Researcher: The target is a WYL domain-containing protein from Alphaproteobacteria.

Target sequence: MEELICKAIQRRTRISFMYKGVRREVEPHLLGYDFRGKLTLSAWQLQGNSEEGFRNFHISEIAGIARGLIGFPRPRPGYNPNDQTIPQVVCRLGLHQVT

Starting binder: SEADRRENANLRAFAEEIIRDAREVAANPGLSLEDVIEALENAISALQMLWNKEKRKDEPDEELLRFIAELIRAAERVLAEYEAQ

Here is the predicted structure of the unmutated complex.
């Protein structure tokens, strides 16, 4: 799962998955370990249980990661590559735009 | 419970979406054989993850497990056809 998510971040592609019983479609931005040592994805949720915006997802609660067909060209507003809630980064989106 | 039924319906719908999207990729003449194989492998992996998550529940929905397993088998048959080319 870690490798699939890091590839999606590197390639800037959307992913979909089940999380707490609801399908989520997201733009993955940062993967790392939080203060409790839980592998956590910070991603921009496009569709899911609530309004659009950044959400943290514990990887252990994710079911069925599917690669989306749609890319995203740049980080979303409010992206923090040094997110203090995820101090041990595994992979993250760069700030540059991919063409 | 009603919450359990809704969650199982959402899981079923997502499993169907995974297969539908993989079929659309496989039907796209602009994609290479390697791209189609990767999409089918990704779909099977996603379905297996859904199956594993449901299986680990205290009271798994056995009908949902069988449904997902049927989708996995169907995708594996299609993948084998492409790998034989």
């Amino acid at each position: 799962m870690e490798e699939l998510i890091c590839k999606a971040i590197q390639r800037r592609t959307r992913i979909s998955f089940m999380y707490k019983g609801v399908r989520r479609e997201v733009e993955p931005h940062l993967l790392g370990y939080d203060f409790r040592g839980k592998l956590t994805l910070s991603a921009w949720q496009l569709q899911g249980n609530s309004e659009e915006g950044f959400r943290n997802f514990h990887i252990s609660e994710i079911a069925g990661i599917a690669r989306g067909l749609i890319g995203f060209p740049r980080p979303r507003p409010g992206y923090n590559p040094n997110d203090q809630t995820i101090p041990q980064v595994v992979c993250r989106l760069g700030l540059h735009q991919v063409t | 419970s009603e919450a359990d039924r809704r969650e199982n319906a959402n899981l079923r719908a997502f499993a169907e979406e995974i297969i539908r999207d993989a079929r659309e990729v496989a039907a796209n003449p602009g994609l290479s054989l390697e791209d189609v194989i990767e999409a089918l492998e990704n779909a099977i992996s996603a379905l297996q993850m859904l199956w594993n998550k449901e299986k680990r529940k205290d009271e798994p929905d056995e009908e949902l497990l069988r449904f997902i397993a049927e989708l996995i088998r169907a995708a594996e048959r299609v993948l084998a056809e492409y790998e034989a080319q």

Modeller: All structures and binding changes here are computed, not measured.

Researcher: If N10R/F14Y/E17V/L50E goes into the binder, is the complex more or less stable?

Modeller: Far less stable, by prediction, with no reliable placement on the target. In the starting binder, Asn10 hydrogen-bonds to the target's Gly21 backbone, Phe14 lies against Ser16, Phe17, Met18, Arg23 and Gly64, Glu17 pairs with Arg23, and Leu50 covers Met18, Ala63 and Gly64. Removing a salt bridge and putting charge on a nonpolar patch could both hurt, but no substitution is isolated.

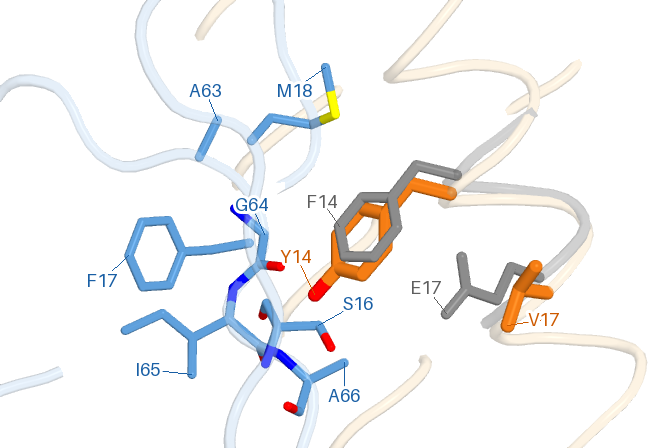
F14Y/E17V overlaid on the earlier pose near target Ser16, Phe17 and Met18, with old side chains gray, new ones orange and target residues blue. Dashes in these pictures mark polar contacts in a single prediction; the description keeps to bonds found in a majority of the models.

Researcher: How would you classify F14S?

Modeller: Strongly affinity-reducing in the model, which finds no convincing pose. Serine is probably too small to cover the surface beneath the binder's Phe14 ring.

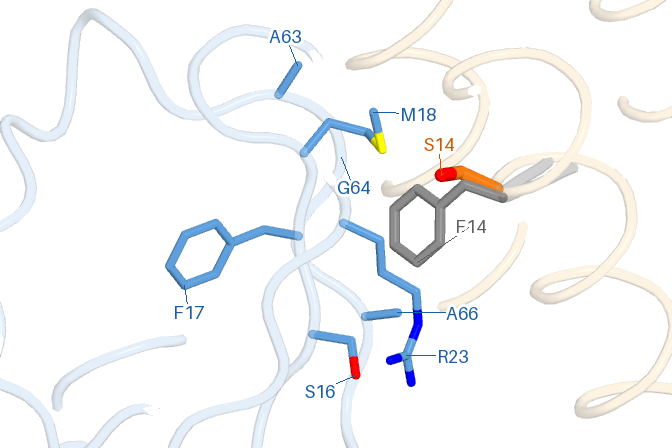
F14S overlaid on the earlier pose near target Phe17, Met18 and Arg23.

Researcher: Would N10Q/L11I/F14H/E38V bind weaker or stronger?

Modeller: Weaker, the prediction says, and its position is uncertain. Besides altering Asn10 and Phe14, it changes the binder's Leu11, which touches target Met18, and removes Glu38's salt bridges to Arg11 and Arg67. Any of these could contribute.

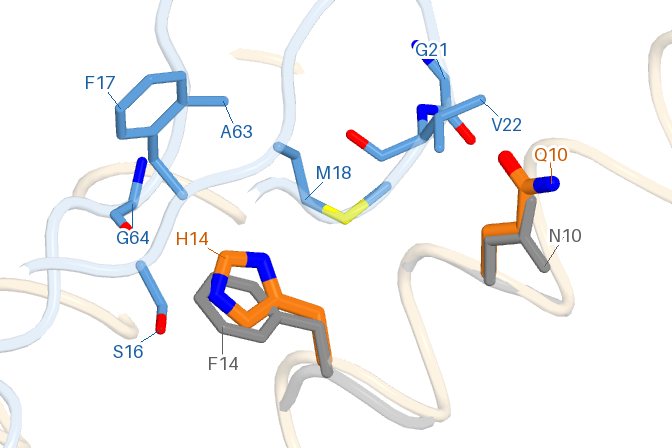
N10Q/F14H overlaid on the earlier pose near target Met18 and Gly21.

Researcher: Rate A39F as a modification.

Modeller: Highly beneficial to predicted binding, so it becomes the working design. Ala39, on the binder's second helix, has no steady contact, whereas phenylalanine reaches the target's loop residues Arg67 and Leu69. On the first helix, Ile18 now meets target Ala66, and Asp21 and Glu24 meet Leu69, although Leu11 loosens from Met18. The ring seems to extend the interface along this loop.

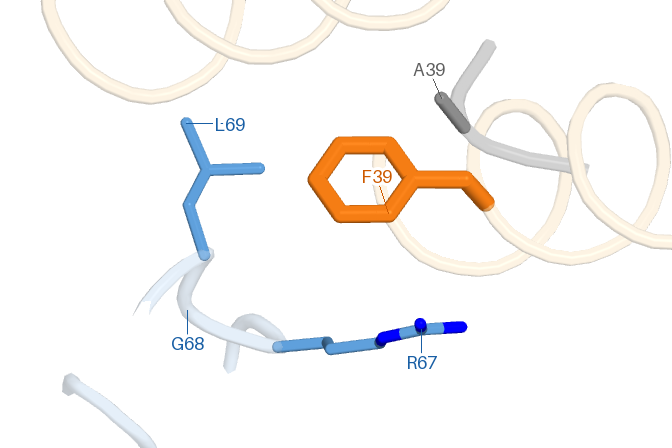
A39F beside target Arg67, Gly68 and Leu69.

Researcher: Would L11F/E38D strengthen the grip?

Modeller: No, the modelled grip weakens. Phe11 restores contact with target Met18, and the binder's Met49 gains Ile65. But Glu38 in the working design pairs with target Lys7 and Arg11, while the shorter aspartate pairs only with Arg67. That trade may outweigh the added packing.

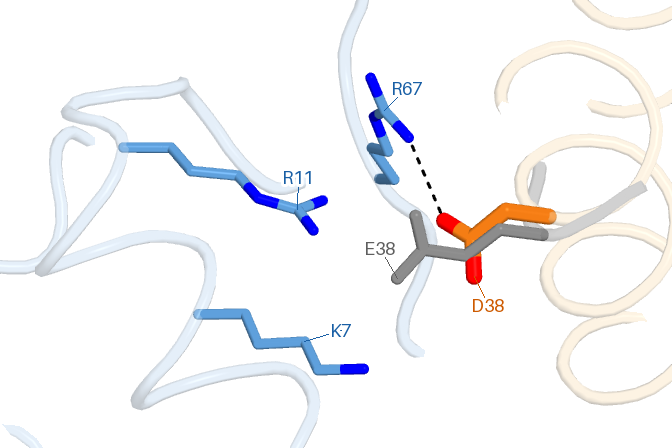
E38D among target Lys7, Arg11 and Arg67.

Researcher: How is binding affected by D21W/A46L?

Modeller: Very negatively, in a prediction that settles on no clear pose. The binder's Asp21 rests against target Leu69, and Ala46 against Gly64 and Ala66. Both replacements are bulkier, so crowding is plausible at either site.

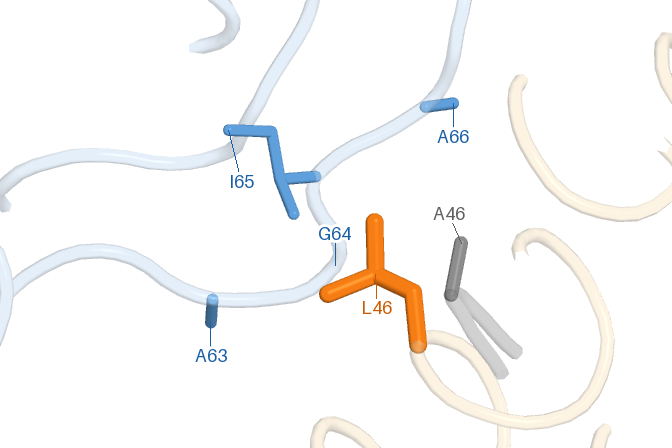
A46L overlaid on the earlier pose near target Gly64 and Ala66.

Researcher: Is the complex more or less stable with E38R/F39N?

Modeller: Much less stable, as computed, and without a dependable pose. Arginine puts positive charge where Glu38 pairs with the target's Lys7 and Arg11, and asparagine removes the ring from Arg67 and Leu69. Either could be responsible.

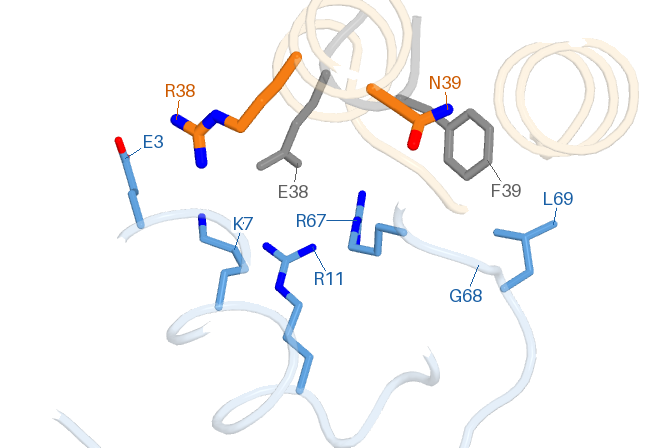
E38R/F39N near target Lys7, Arg11, Arg67 and Leu69.

Researcher: How does N42Y classify?

Modeller: As sharply affinity-reducing, by prediction. The binder's Asn42 touches target Leu4. Tyrosine keeps that contact, hydrogen-bonds to Leu4's backbone and reaches Arg67, while the binder's Asp21 loses Leu69. These contacts don't explain so large a drop.

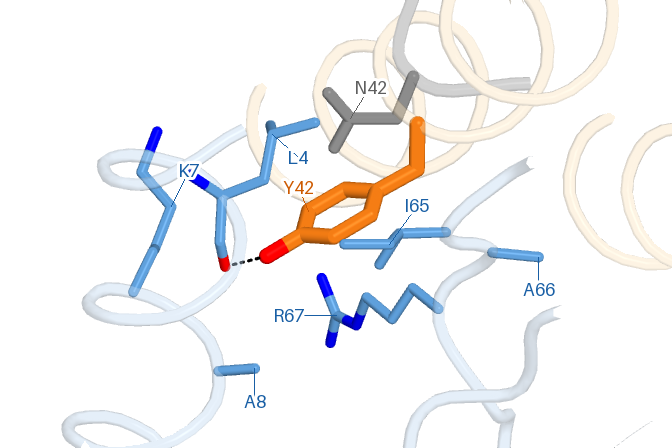
N42Y beside target Leu4 and Arg67.

Researcher: Does N10V/D35W bind weaker or stronger?

Modeller: Far weaker, most likely, as the model cannot place it reliably. Valine's side chain cannot make Asn10's hydrogen bond to the target's Gly21 backbone. The binder's Asp35 has no steady contact, but a bulky tryptophan there could also interfere.

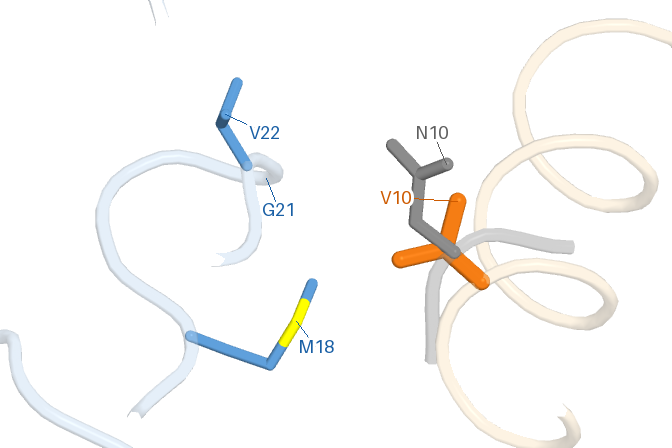
N10V near target Met18, Gly21 and Val22.

Researcher: How do you rate A46L alone?

Modeller: Very harmful to predicted binding, again with no trustworthy pose. Ala46 sits against the target's Gly64 and Ala66, where there appears to be little room for leucine. This could account for the D21W/A46L result, leaving the tryptophan's effect unknown.

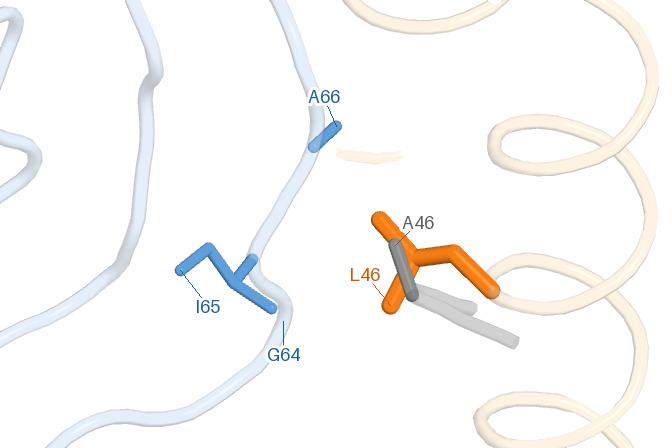
A46L beside target Gly64, Ile65 and Ala66.

Researcher: Does F39I tighten the grip?

Modeller: No, it is expected to weaken it greatly. Isoleucine loses target Arg67 and only grazes Leu69. The binder's Val25 picks up Leu69, but Ile18, Asp21 and Glu24 lose their contacts with that loop. Being hydrophobic seems insufficient here without the ring's reach and flat face.

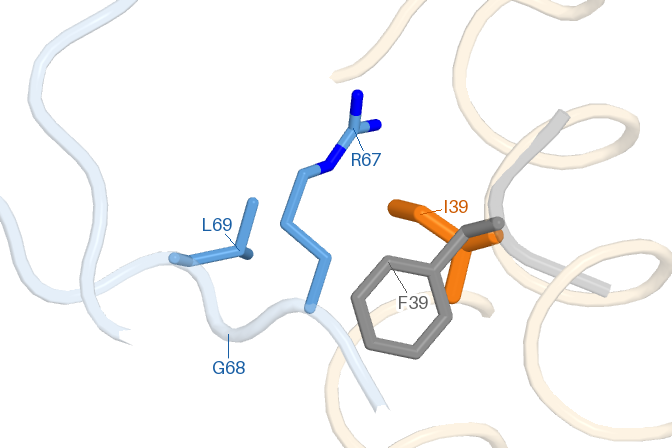
F39I beside target Arg67 and Leu69.

Researcher: What does D21N/M49Q do to binding?

Modeller: It improves predicted binding, and this step gives the new working design. Asn21 keeps Asp21's contact with target Leu69, minus the charge. The binder's Met49 touches target Met1, Ala63 and Gly64; glutamine keeps only Gly64 but hydrogen-bonds to its backbone. An amide plausibly suits that exposed backbone, though either substitution could supply the gain.

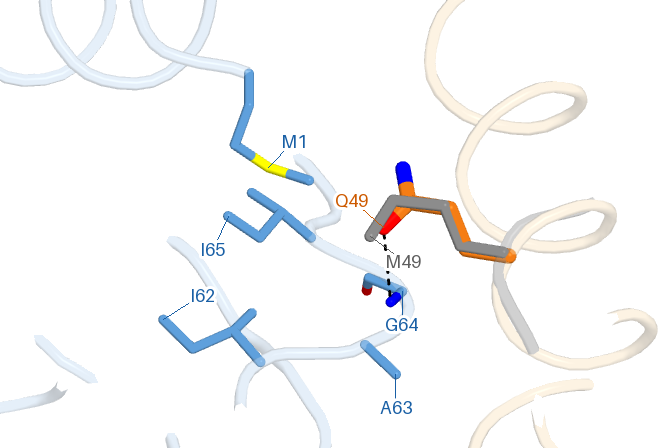
M49Q near target Met1, Ala63 and Gly64.

Researcher: With I19V, is the complex more or less stable?

Modeller: About equally stable in the model, so Ile19 stays. Neither side chain at this first-helix position makes steady contact with the target.

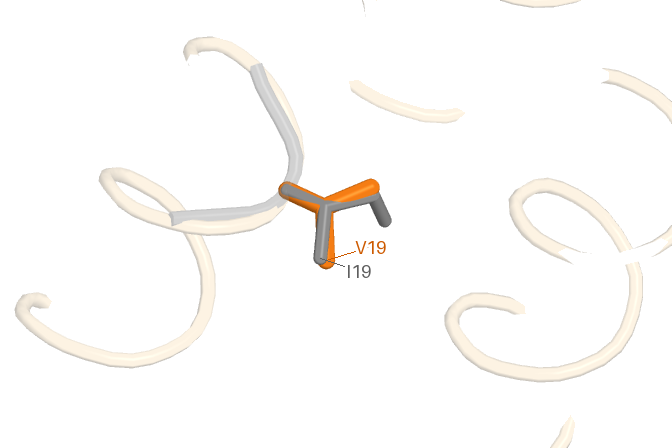
I19V, with no target residue close enough to draw.

Researcher: How would you class F14M?

Modeller: Strongly affinity-reducing, by prediction. Methionine still touches the target's Ser16, Phe17, Met18 and Arg23, but loses Gly64. A flexible chain probably fills this site less well than a broad, rigid ring.

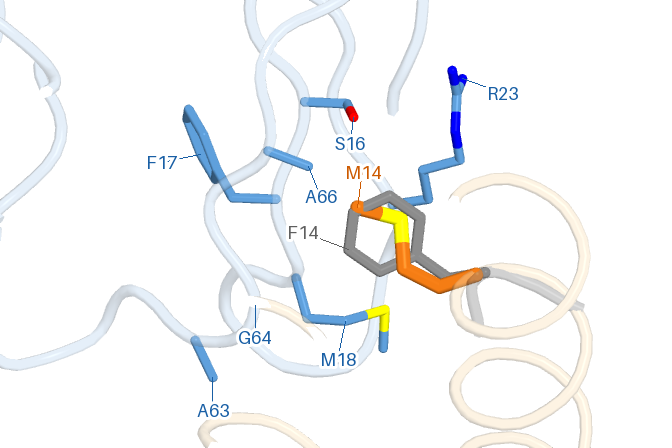
F14M near target Met18, Arg23 and Gly64.

Researcher: Would N10W/N42R bind weaker or stronger?

Modeller: Much weaker, the model suggests, with no settled pose. In the working design, Asn10 hydrogen-bonds to the target's backbone at Gly21, and Asn42 at Ile65 and Arg67. Larger side chains are unlikely to reproduce that geometry, though their effects can't be separated.

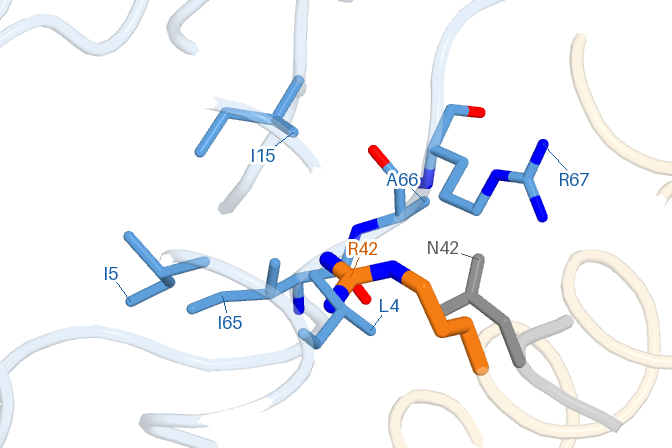
N42R overlaid on the earlier pose near target Leu4, Ile65 and Arg67.

Researcher: What's your rating of V36I?

Modeller: Neutral for predicted binding, and it isn't carried forward. On the binder's second helix, neither Val36 nor its slightly larger replacement steadily engages the target.

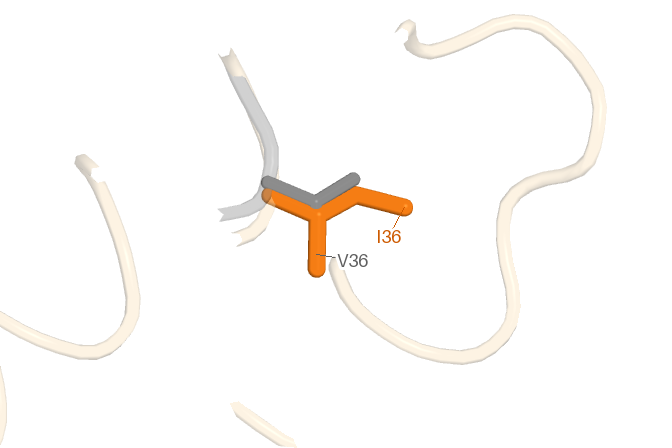
V36I, with no target residue within drawing range.

Researcher: Would L11M/F14Y/E54Q/Y82R strengthen the grip?

Modeller: Yes, predicted binding strengthens, and these substitutions are kept. Tyr14 retains the phenylalanine's contacts and adds hydrogen bonds to the target's Ser16 side chain and the backbone of Ser16, Phe17 and Gly64. Met11, like leucine, only brushes target Met18, and binder positions 54 and 82 make no steady contact before or after. The binder's Ile18 loses Ala66, and Glu24 loses Leu69. Tyrosine's hydroxyl is the likeliest source of the gain, but it is never tried alone. Its presence in the first step suggests the accompanying substitutions caused that loss.

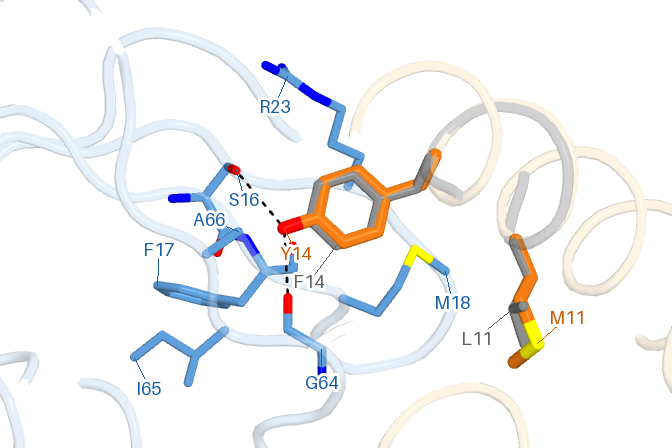
L11M/F14Y near target Ser16, Phe17, Met18 and Gly64.

Researcher: Which design comes out best overall?

Modeller: This last one, carrying L11M/F14Y/D21N/A39F/M49Q/E54Q/Y82R. Its predicted binding is far better than the starting binder's, with a confidently modelled interface.

Final binder: SEADRRENANMRAYAEEIIRNAREVAANPGLSLEDVIEFLENAISALQQLWNKQKRKDEPDEELLRFIAELIRAAERVLAEREAQ

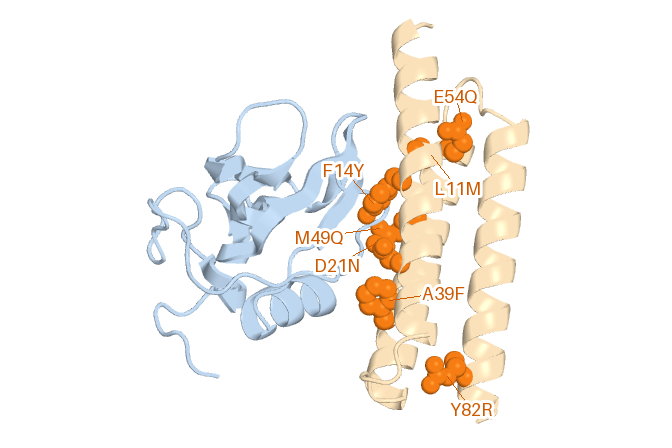
The final complex, with the target pale blue, the binder pale orange and side chains that differ from the start as orange spheres.

Researcher: So what does this target want from a binder?

Modeller: The predictions favor an aromatic ring at binder position 14, probably tyrosine, against the target's Ser16 to Met18, and phenylalanine at 39 against Arg67 and Leu69. Between them, they favor a small Ala46 over Gly64 and Ala66, with the amides Asn42 and Gln49 bonding to that loop's backbone.

The best design also keeps Asn10 at target Gly21, nonpolar Leu50 over Met18, Glu17 opposite Arg23, and Glu38 among Lys7, Arg11 and Arg67. Those positions, like 49, change only in combinations, so their individual worth is less certain.

The predictions argue against giving up either ring, adding bulk at 42 or 46, and, more tentatively, removing the acidic partners of the target's basic residues. Conservative substitutions away from the interface, as at 19 and 36, make little computed difference.